A binder for this site on ErpA, an iron-sulfur cluster insertion protein, has to cover greasy side chains that lie among charges and exposed backbone. Burying the former releases water, but burying the latter is costly unless they find a partner. All structures here are computed, and each verdict reflects a prediction about the interface, not a measured affinity.

The target: MSLMTVTESAAQQIKRLLDQEGKTETHALRMKVVGGGCSGLQYQLAFDDRRRDEDSELESNGVRVLVDEKSALYLVGTTLDYVDTLMESGFKIQNPNAKSTCGCGQSFGA

The starting binder, 77 residues long: EEEKYLSKKERARIIGRIIYRMYLRYGGDFDKFYKNFKKTFYEEPPEPGEPPSEEKRKIMEKILELIKEKKLKKLLQ

Structure prediction before any mutation:
């Protein structure tokens, strides 16, 4: 069982972005949790071709995800979704079993 | 709906696996591991002023106790 899930919608968007940058075969999605978000937490998304010893690695809907140990403890049981509506578009973290969720703050770094 | 409830028990197992892996990185030295664990999650949390949920905190505390008593390995199998 993986620590978190990436929805099909999010996976398709991630694959599209990886393809646009020519990184589909070499990079995974790195997720990092930092403080300062709307619920006191903020997440960052990046593409990374390096795996460290402390990383947890998972695969969901064909997307490889790397999460450091600290972030993994905050992301357990969450779902990364992608929403594309008239009101908003972007990646969202959904956590049906937690007190707080954070859908603000994301980044795509080089 | 039943898949969401899977996460209570499975979430605890996954959290346990992560914390145990952290512990093993310190060569089985619980005191050294715990010093860094406290610094990371209780003294310098990512959220300003907001702790993890009460449920998650209890899970983490139970796991730490099991690691200290060297009883966690069976749970992770």
């Amino acid at each position: 069982m993986s620590l978190m899930t990436v929805t099909e919608s999010a996976a398709q968007q991630i694959k599209r972005l990886l393809d646009q940058e020519g990184k589909t075969e070499t990079h995974a999605l790195r997720m990092k949790v930092v403080g300062g978000g709307c619920s006191g937490l903020q997440y960052q998304l990046a593409f990374d071709d390096r795996r460290r010893d402390e990383d947890s690695e998972l695969e969901s809907n064909g997307v490889r995800v790397l999460v450091d140990e600290k972030s993994a403890l905050y992301l357990v049981g969450t779902t990364l979704d992608y929403v594309d509506t008239l009101m908003e578009s972007g990646f969202k973290i959904q956590n049906p079993n937690a007190k707080s969720t954070c859908g603000c703050g994301q980044s795509f770094g080089a | 709906e039943e898949e969401k409830y899977l996460s209570k028990k499975e979430r605890a197992r996954i959290i346990g696996r992560i914390i145990y892996r952290m512990y093993l990185r310190y060569g089985g030295d619980f005191d050294k591991f715990y010093k860094n664990f406290k610094k990371t999650f209780y003294e310098e949390p990512p959220e300003p002023g907001e702790p993890p949920s009460e449920e998650k905190r209890k899970i983490m505390e139970k796991i730490l106790e099991l690691i200290k008593e060297k009883k966690l390995k069976k749970l992770l199998q």

The binder's first helix lies across target L3, A72, L73 and V76, while its second helix and the following loop meet K70 and Y74. Every replacement is in the binder, and each variant is compared with the parent sequence, the best design so far.

What does K4->I/I15->G do? It is predicted to be harmful, and the variant cannot be placed reliably on the target. Binder K4 only grazes target P96, whereas I15 rests against target V76. Glycine removes that hydrophobic side chain and tends to loosen helices, making it the likelier cause.

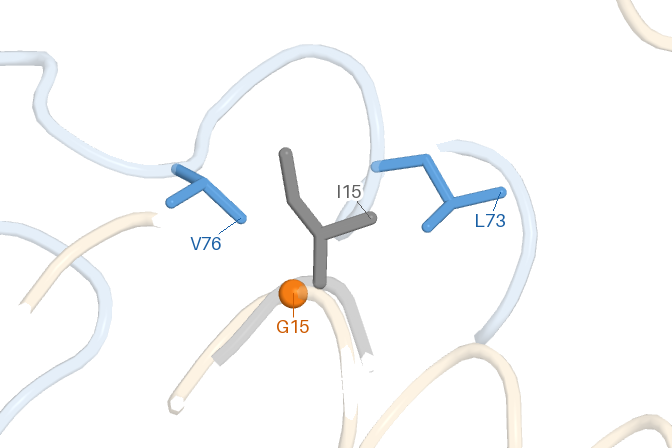
I15->G near target L73 and V76, with the old side chain gray, the new orange and target residues blue. Dashes in these pictures mark polar contacts in a single prediction; the discussion ignores those that don't recur across predictions.

How does the loop take P46->E/E47->N? The pair is predicted to be harmless, with no gain, and the parent sequence stays. Binder position 46 trades proline's contact with target K70 and Y74 for a salt bridge to K70, and N47 meets target V34. These exchanges may roughly cancel.

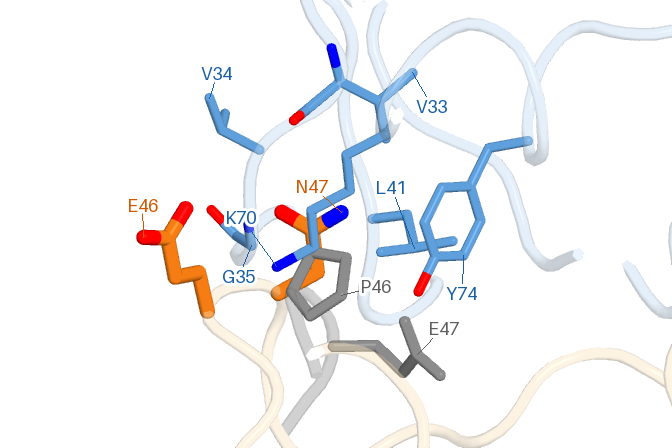
P46->E/E47->N near target V34, K70 and Y74, with the old binder laid onto the new pose.

What about R11->W/M22->L in the first helix? A weaker binder is expected, with no dependable pose. In the parent sequence, R11 lies against target V76, and M22 against target E69 and L73. Bulky tryptophan or branched leucine may fit poorly where long, flexible chains sit.

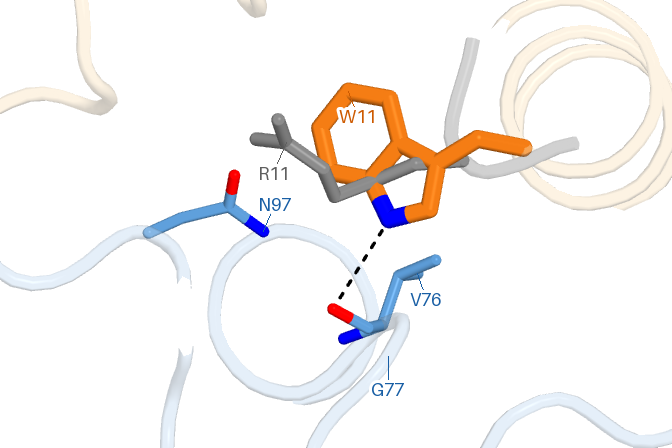
R11->W near target V76, G77 and N97.

Does E2->K/P51->L matter? It is predicted to be helpful and enters the parent sequence. Binder position 2 stays clear of the target, and L51 merely brushes target Y74. The benefit may be indirect, since binder R11 gains a hydrogen bond to target N97, and binder S53 one to the backbone of target A110.

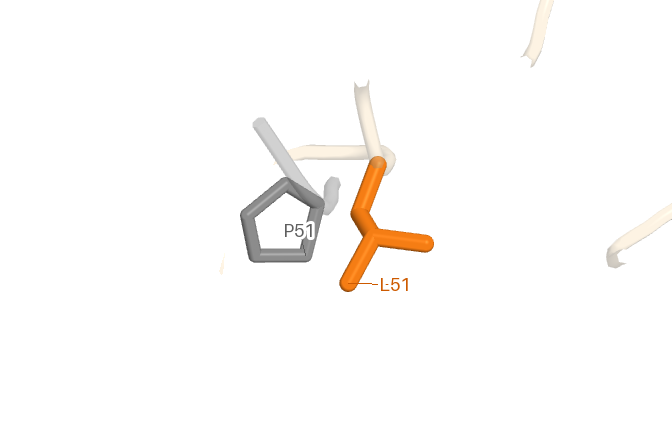
P51->L, with no target residue close enough to draw.

What follows from K4->S/E47->I? The variant is expected to bind about as well as its parent and is set aside. Binder position 4 remains uninvolved, while I47 reaches target G35, L41 and Y74, which the glutamate does not. Loss of the bond from binder R11 to target N97 may offset this hydrophobic contact.

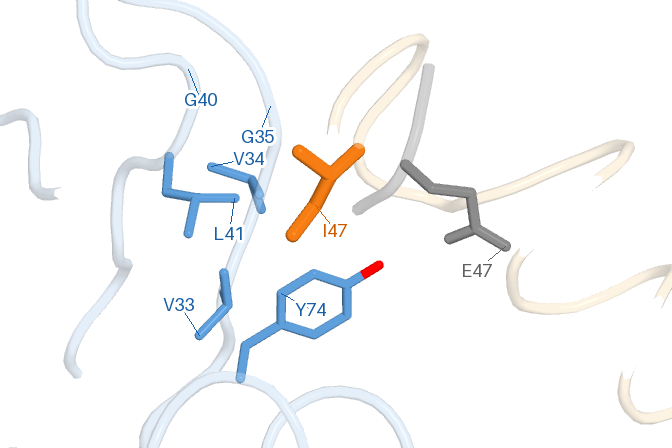
E47->I near target G35, L41 and Y74.

And E47->I/G49->V? This combination is predicted to be very harmful, leaving no trustworthy pose. Neither original residue holds the target, so lost contacts do not explain it. Valine may restrict a backbone that needs glycine's freedom in this particular version of the loop.

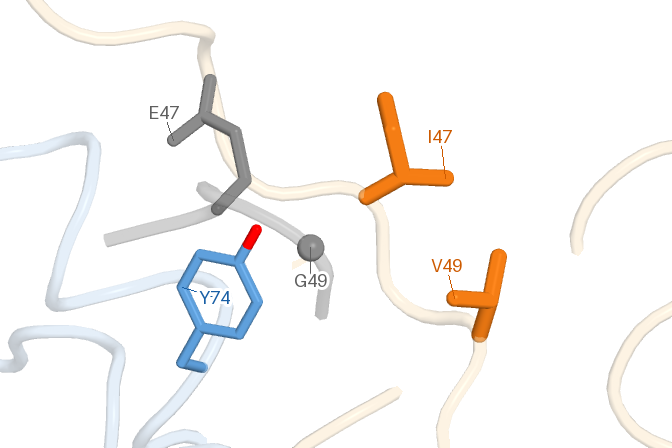
E47->I/G49->V near target Y74, with the variant laid onto the earlier pose.

How does P46->L/K56->S fare? It is predicted to be harmless but is not kept. Binder L46 extends proline's contact with target Y74 to V33, G35 and K70. Meanwhile, the short S56 gives up lysine's hydrogen bonds to the target backbone at L73, Y74 and A110, perhaps cancelling the gain.

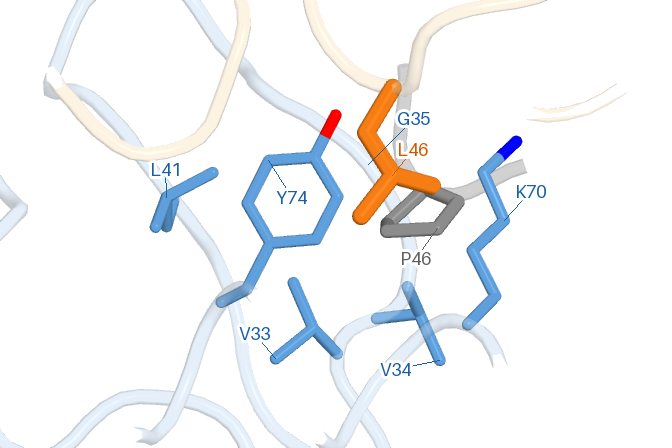
P46->L near target V33, G35, K70 and Y74.

What happens with E3->Y/E47->I? The variant is expected to be a stronger binder and becomes the parent sequence. Neither glutamate engages the target, but Y3 lies against target T79, D81 and Q94 and hydrogen-bonds to D81, while I47 covers target V33, V34 and G35. Binder K2 also forms a salt bridge with D81. Trading an acid for tyrosine plausibly suits this acidic spot, though the two replacements are not separated.

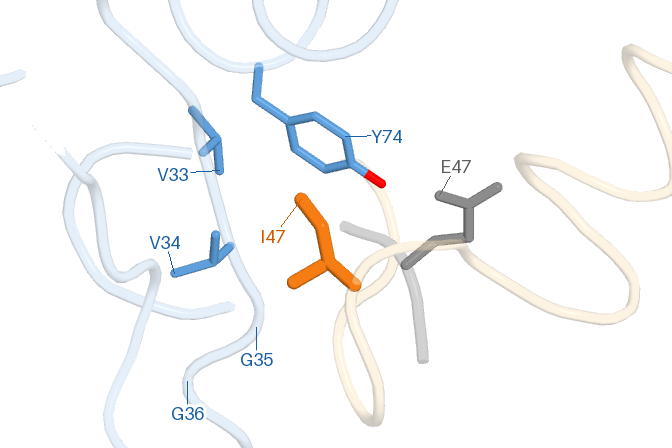
E47->I near target V33, V34 and G35.

Does M22->R/P48->Q change anything? The prediction is harmless, and the parent sequence stands. Binder R22 gains a salt bridge to target E69 but loses methionine's contact with target L73, apparently an even trade. Position 48 is off the interface before and after.

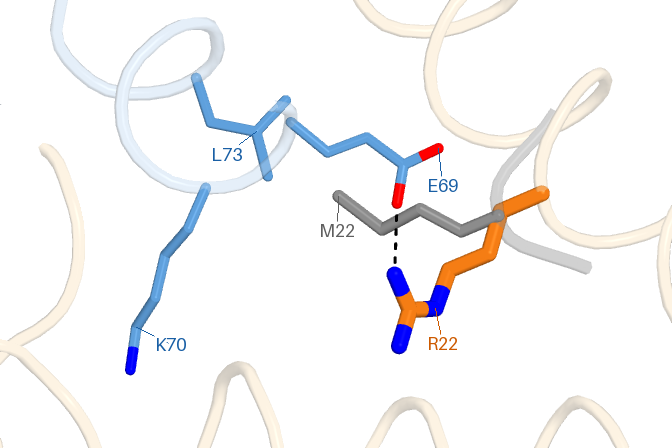
M22->R near target E69, K70 and L73.

What does P46->E/P52->M bring? It is predicted to be helpful and is carried forward. Where proline simply touches target K70, E46 forms a salt bridge with it, meets target V34 and hydrogen-bonds to the backbone of G35. Binder M52 keeps the contact with target Y74, and L51 now reaches target G40 and L41. Since E46 brings no gain in its earlier pairing, the surrounding loop probably matters.

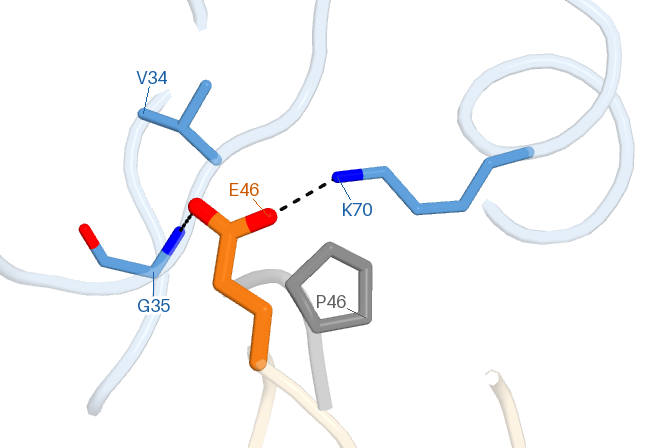
P46->E near target V34, G35 and K70.

How about Y34->W/K56->N? Predicted binding is essentially unchanged, so neither replacement is kept. Binder position 34 stays away from the target. N56 retains lysine's hydrogen bond to the backbone of target L73 and adds one to V76, but binder E46 loses its bond to target G35.

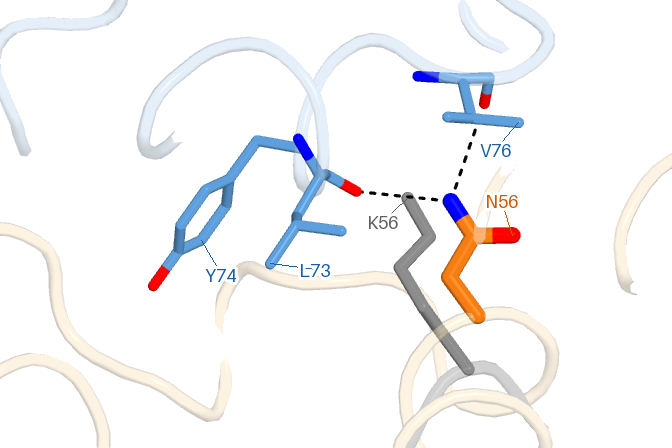
K56->N near target L73, Y74 and V76.

What comes of Y34->W/G49->V? A stronger binder is expected, and both replacements join the parent sequence. Neither position holds the target, before or after. Binder R11 regains its bond to target N97 while E46 loses contact with target V34, so the contacts offer no clear explanation. V49, earlier part of a very harmful pair, evidently depends on its context.

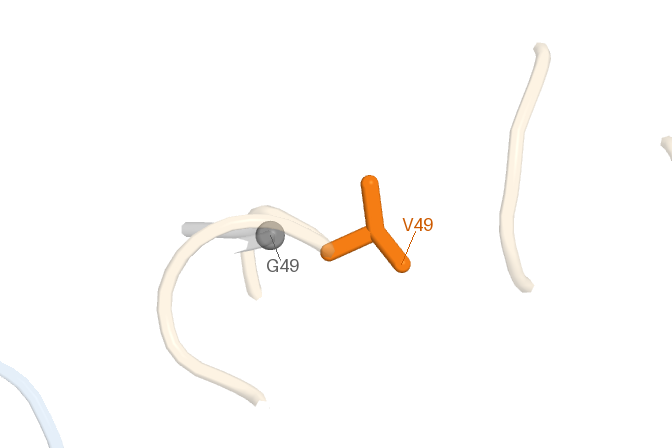
G49->V, with no target residue close enough to draw.

What is the effect of I47->E/S53->M? The variant is expected to be a much weaker binder, and its placement becomes uncertain. Binder S53 only skims target A110, but I47 covers target V33, V34 and Y74. A charge may suit that greasy patch poorly in the present loop, although earlier parents carry E47 and M53 could also be responsible.

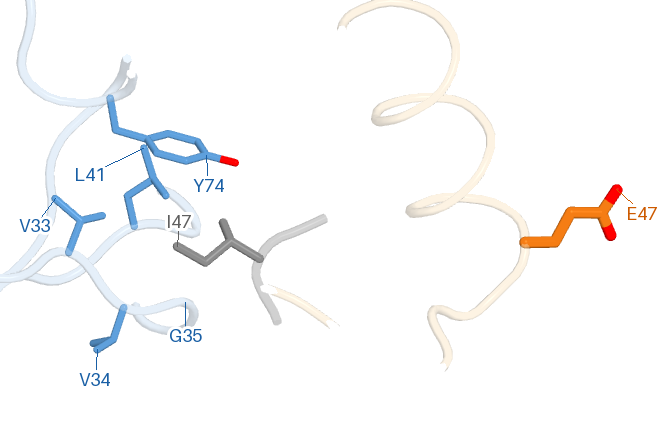
I47->E near target V33, V34 and Y74, with the variant laid onto the earlier pose.

Where does R25->K/K56->T lead? It is predicted to be very harmful. Binder K25 preserves arginine's salt bridge to target E69 but not its contact with E54, and T56 loses the bonds to the target backbone at L73 and A110. The pose shifts, and binder E46 parts from target K70. Serine at 56 is tolerated earlier, so losing lysine is probably not the whole explanation.

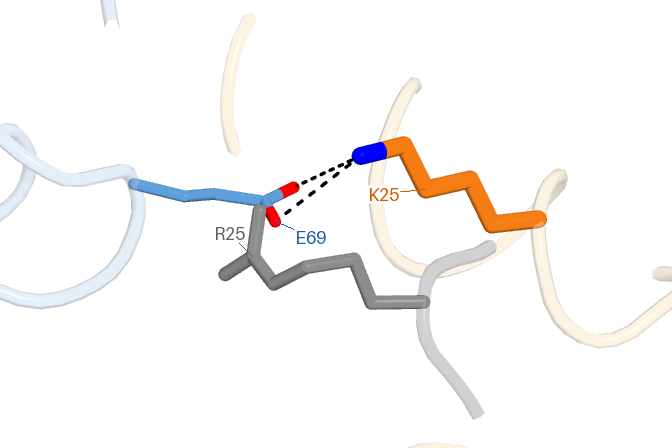
R25->K near target E69, with the old binder laid onto the new pose.

How does the first helix respond to E10->S/I14->M? The change is predicted to be harmful. Binder S10 hardly reaches target M1, which the longer glutamate lies against. M14 meets target M1, L3 and V76 just as isoleucine does, though its flexible chain may fill the space less snugly.

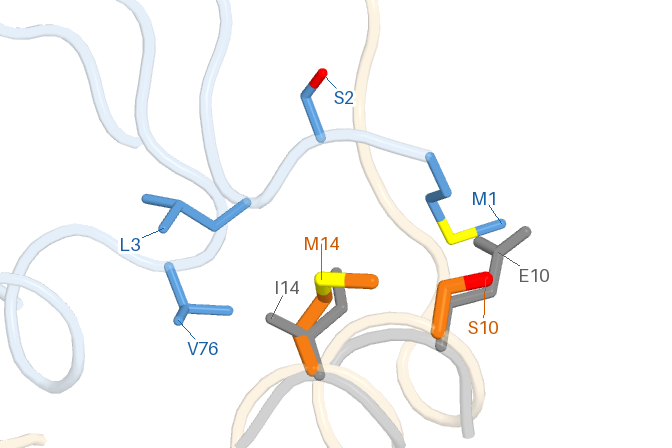
E10->S/I14->M near target M1, L3 and V76.

What does Y26->A/I47->N do? This pair is predicted to be harmless and is left behind. Binder position 26 is outside the interface. N47 gives up target V33 and V34 but stays against Y74, hydrogen-bonding to it through the binder's backbone. A neutral polar residue thus appears acceptable here.

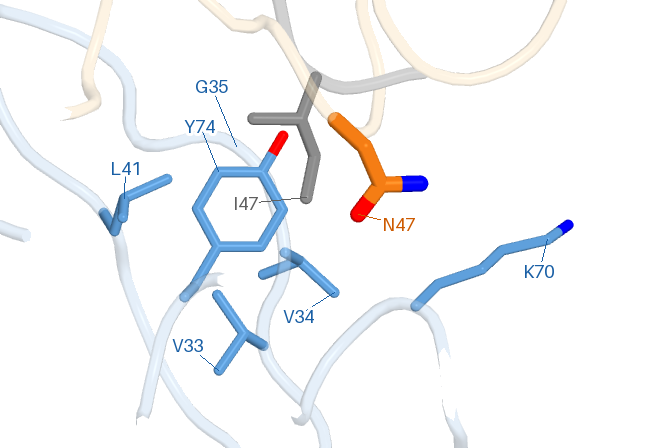
I47->N near target V33, V34 and Y74.

Does I18->L/T40->S make a difference? Little change in binding is expected, and the parent sequence remains. Binder L18 covers target A72 and L73 as isoleucine does, and position 40 still only grazes target K70. Binder E46 loses its salt bridge to K70 without evident cost.

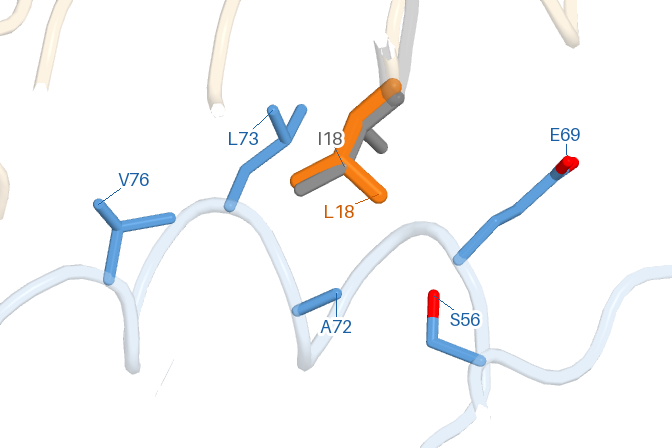
I18->L near target A72 and L73.

What about L6->F/K56->N? The pair is predicted to be helpful and is kept. Leucine only skims the target's N-terminal segment, whereas F6 settles against target L3, M4, T5 and G77. Binder position 56 moves its hydrogen bonding from the target backbone at L73 and A110 to V76, where binder R11 also bonds. The larger ring plausibly fills space better, though its share is not isolated.

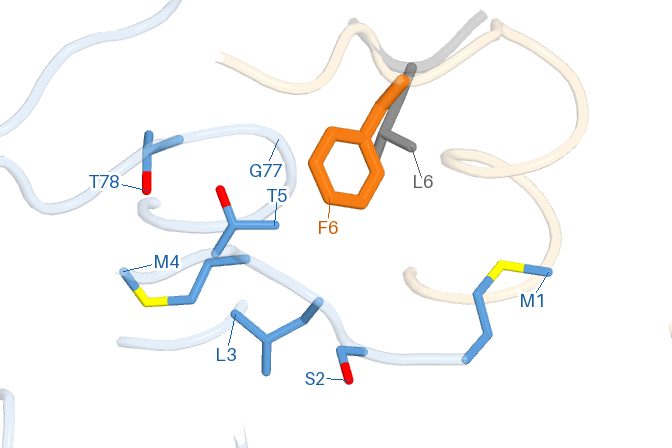
L6->F near target L3, M4, T5 and G77.

This variant is the best overall. It carries E2->K/E3->Y/L6->F/Y34->W/P46->E/E47->I/G49->V/P51->L/P52->M/K56->N and is expected to be a much stronger binder than the start, with a confidently modelled interface.

Its sequence: EKYKYFSKKERARIIGRIIYRMYLRYGGDFDKFWKNFKKTFYEEPEIPVELMSEENRKIMEKILELIKEKKLKKLLQ

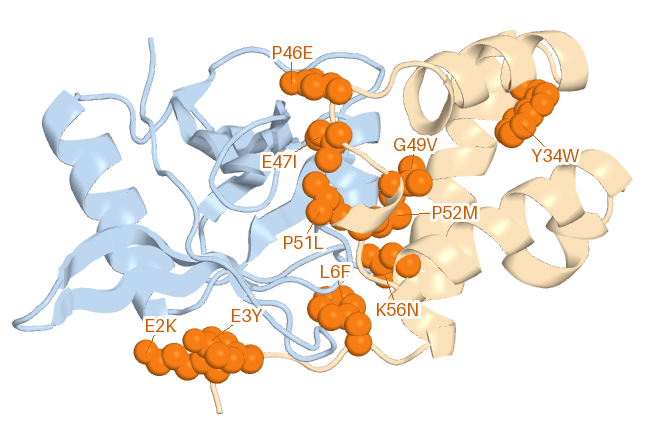
The final complex, with the target pale blue, the binder pale orange and side chains that differ from the start as orange spheres.

So what does this target want? The predictions favor a hydrophobic core, with binder I14, I15, I18, I19, F37 and F41 covering target L3, A72, L73 and V76. They favor aromatic rings near the binder's N-terminus, F6 by target L3 and Y3 by target D81. In the loop, nonpolar I47, L51 and M52 cover target V33, V34, L41 and Y74, although asparagine is tolerated at 47. Around the rim, binder R25 pairs with target E69 and binder E46 with target K70, while R11 and N56 bond to the backbone of target V76.

The predictions argue against glycine at binder position 15, tryptophan at 11, a return to glutamate at 47, and the pairs E10->S/I14->M and R25->K/K56->T. Because every variant changes two residues, these warnings apply most firmly to the combinations tried, and loop replacements deserve a fresh test whenever their neighbours change.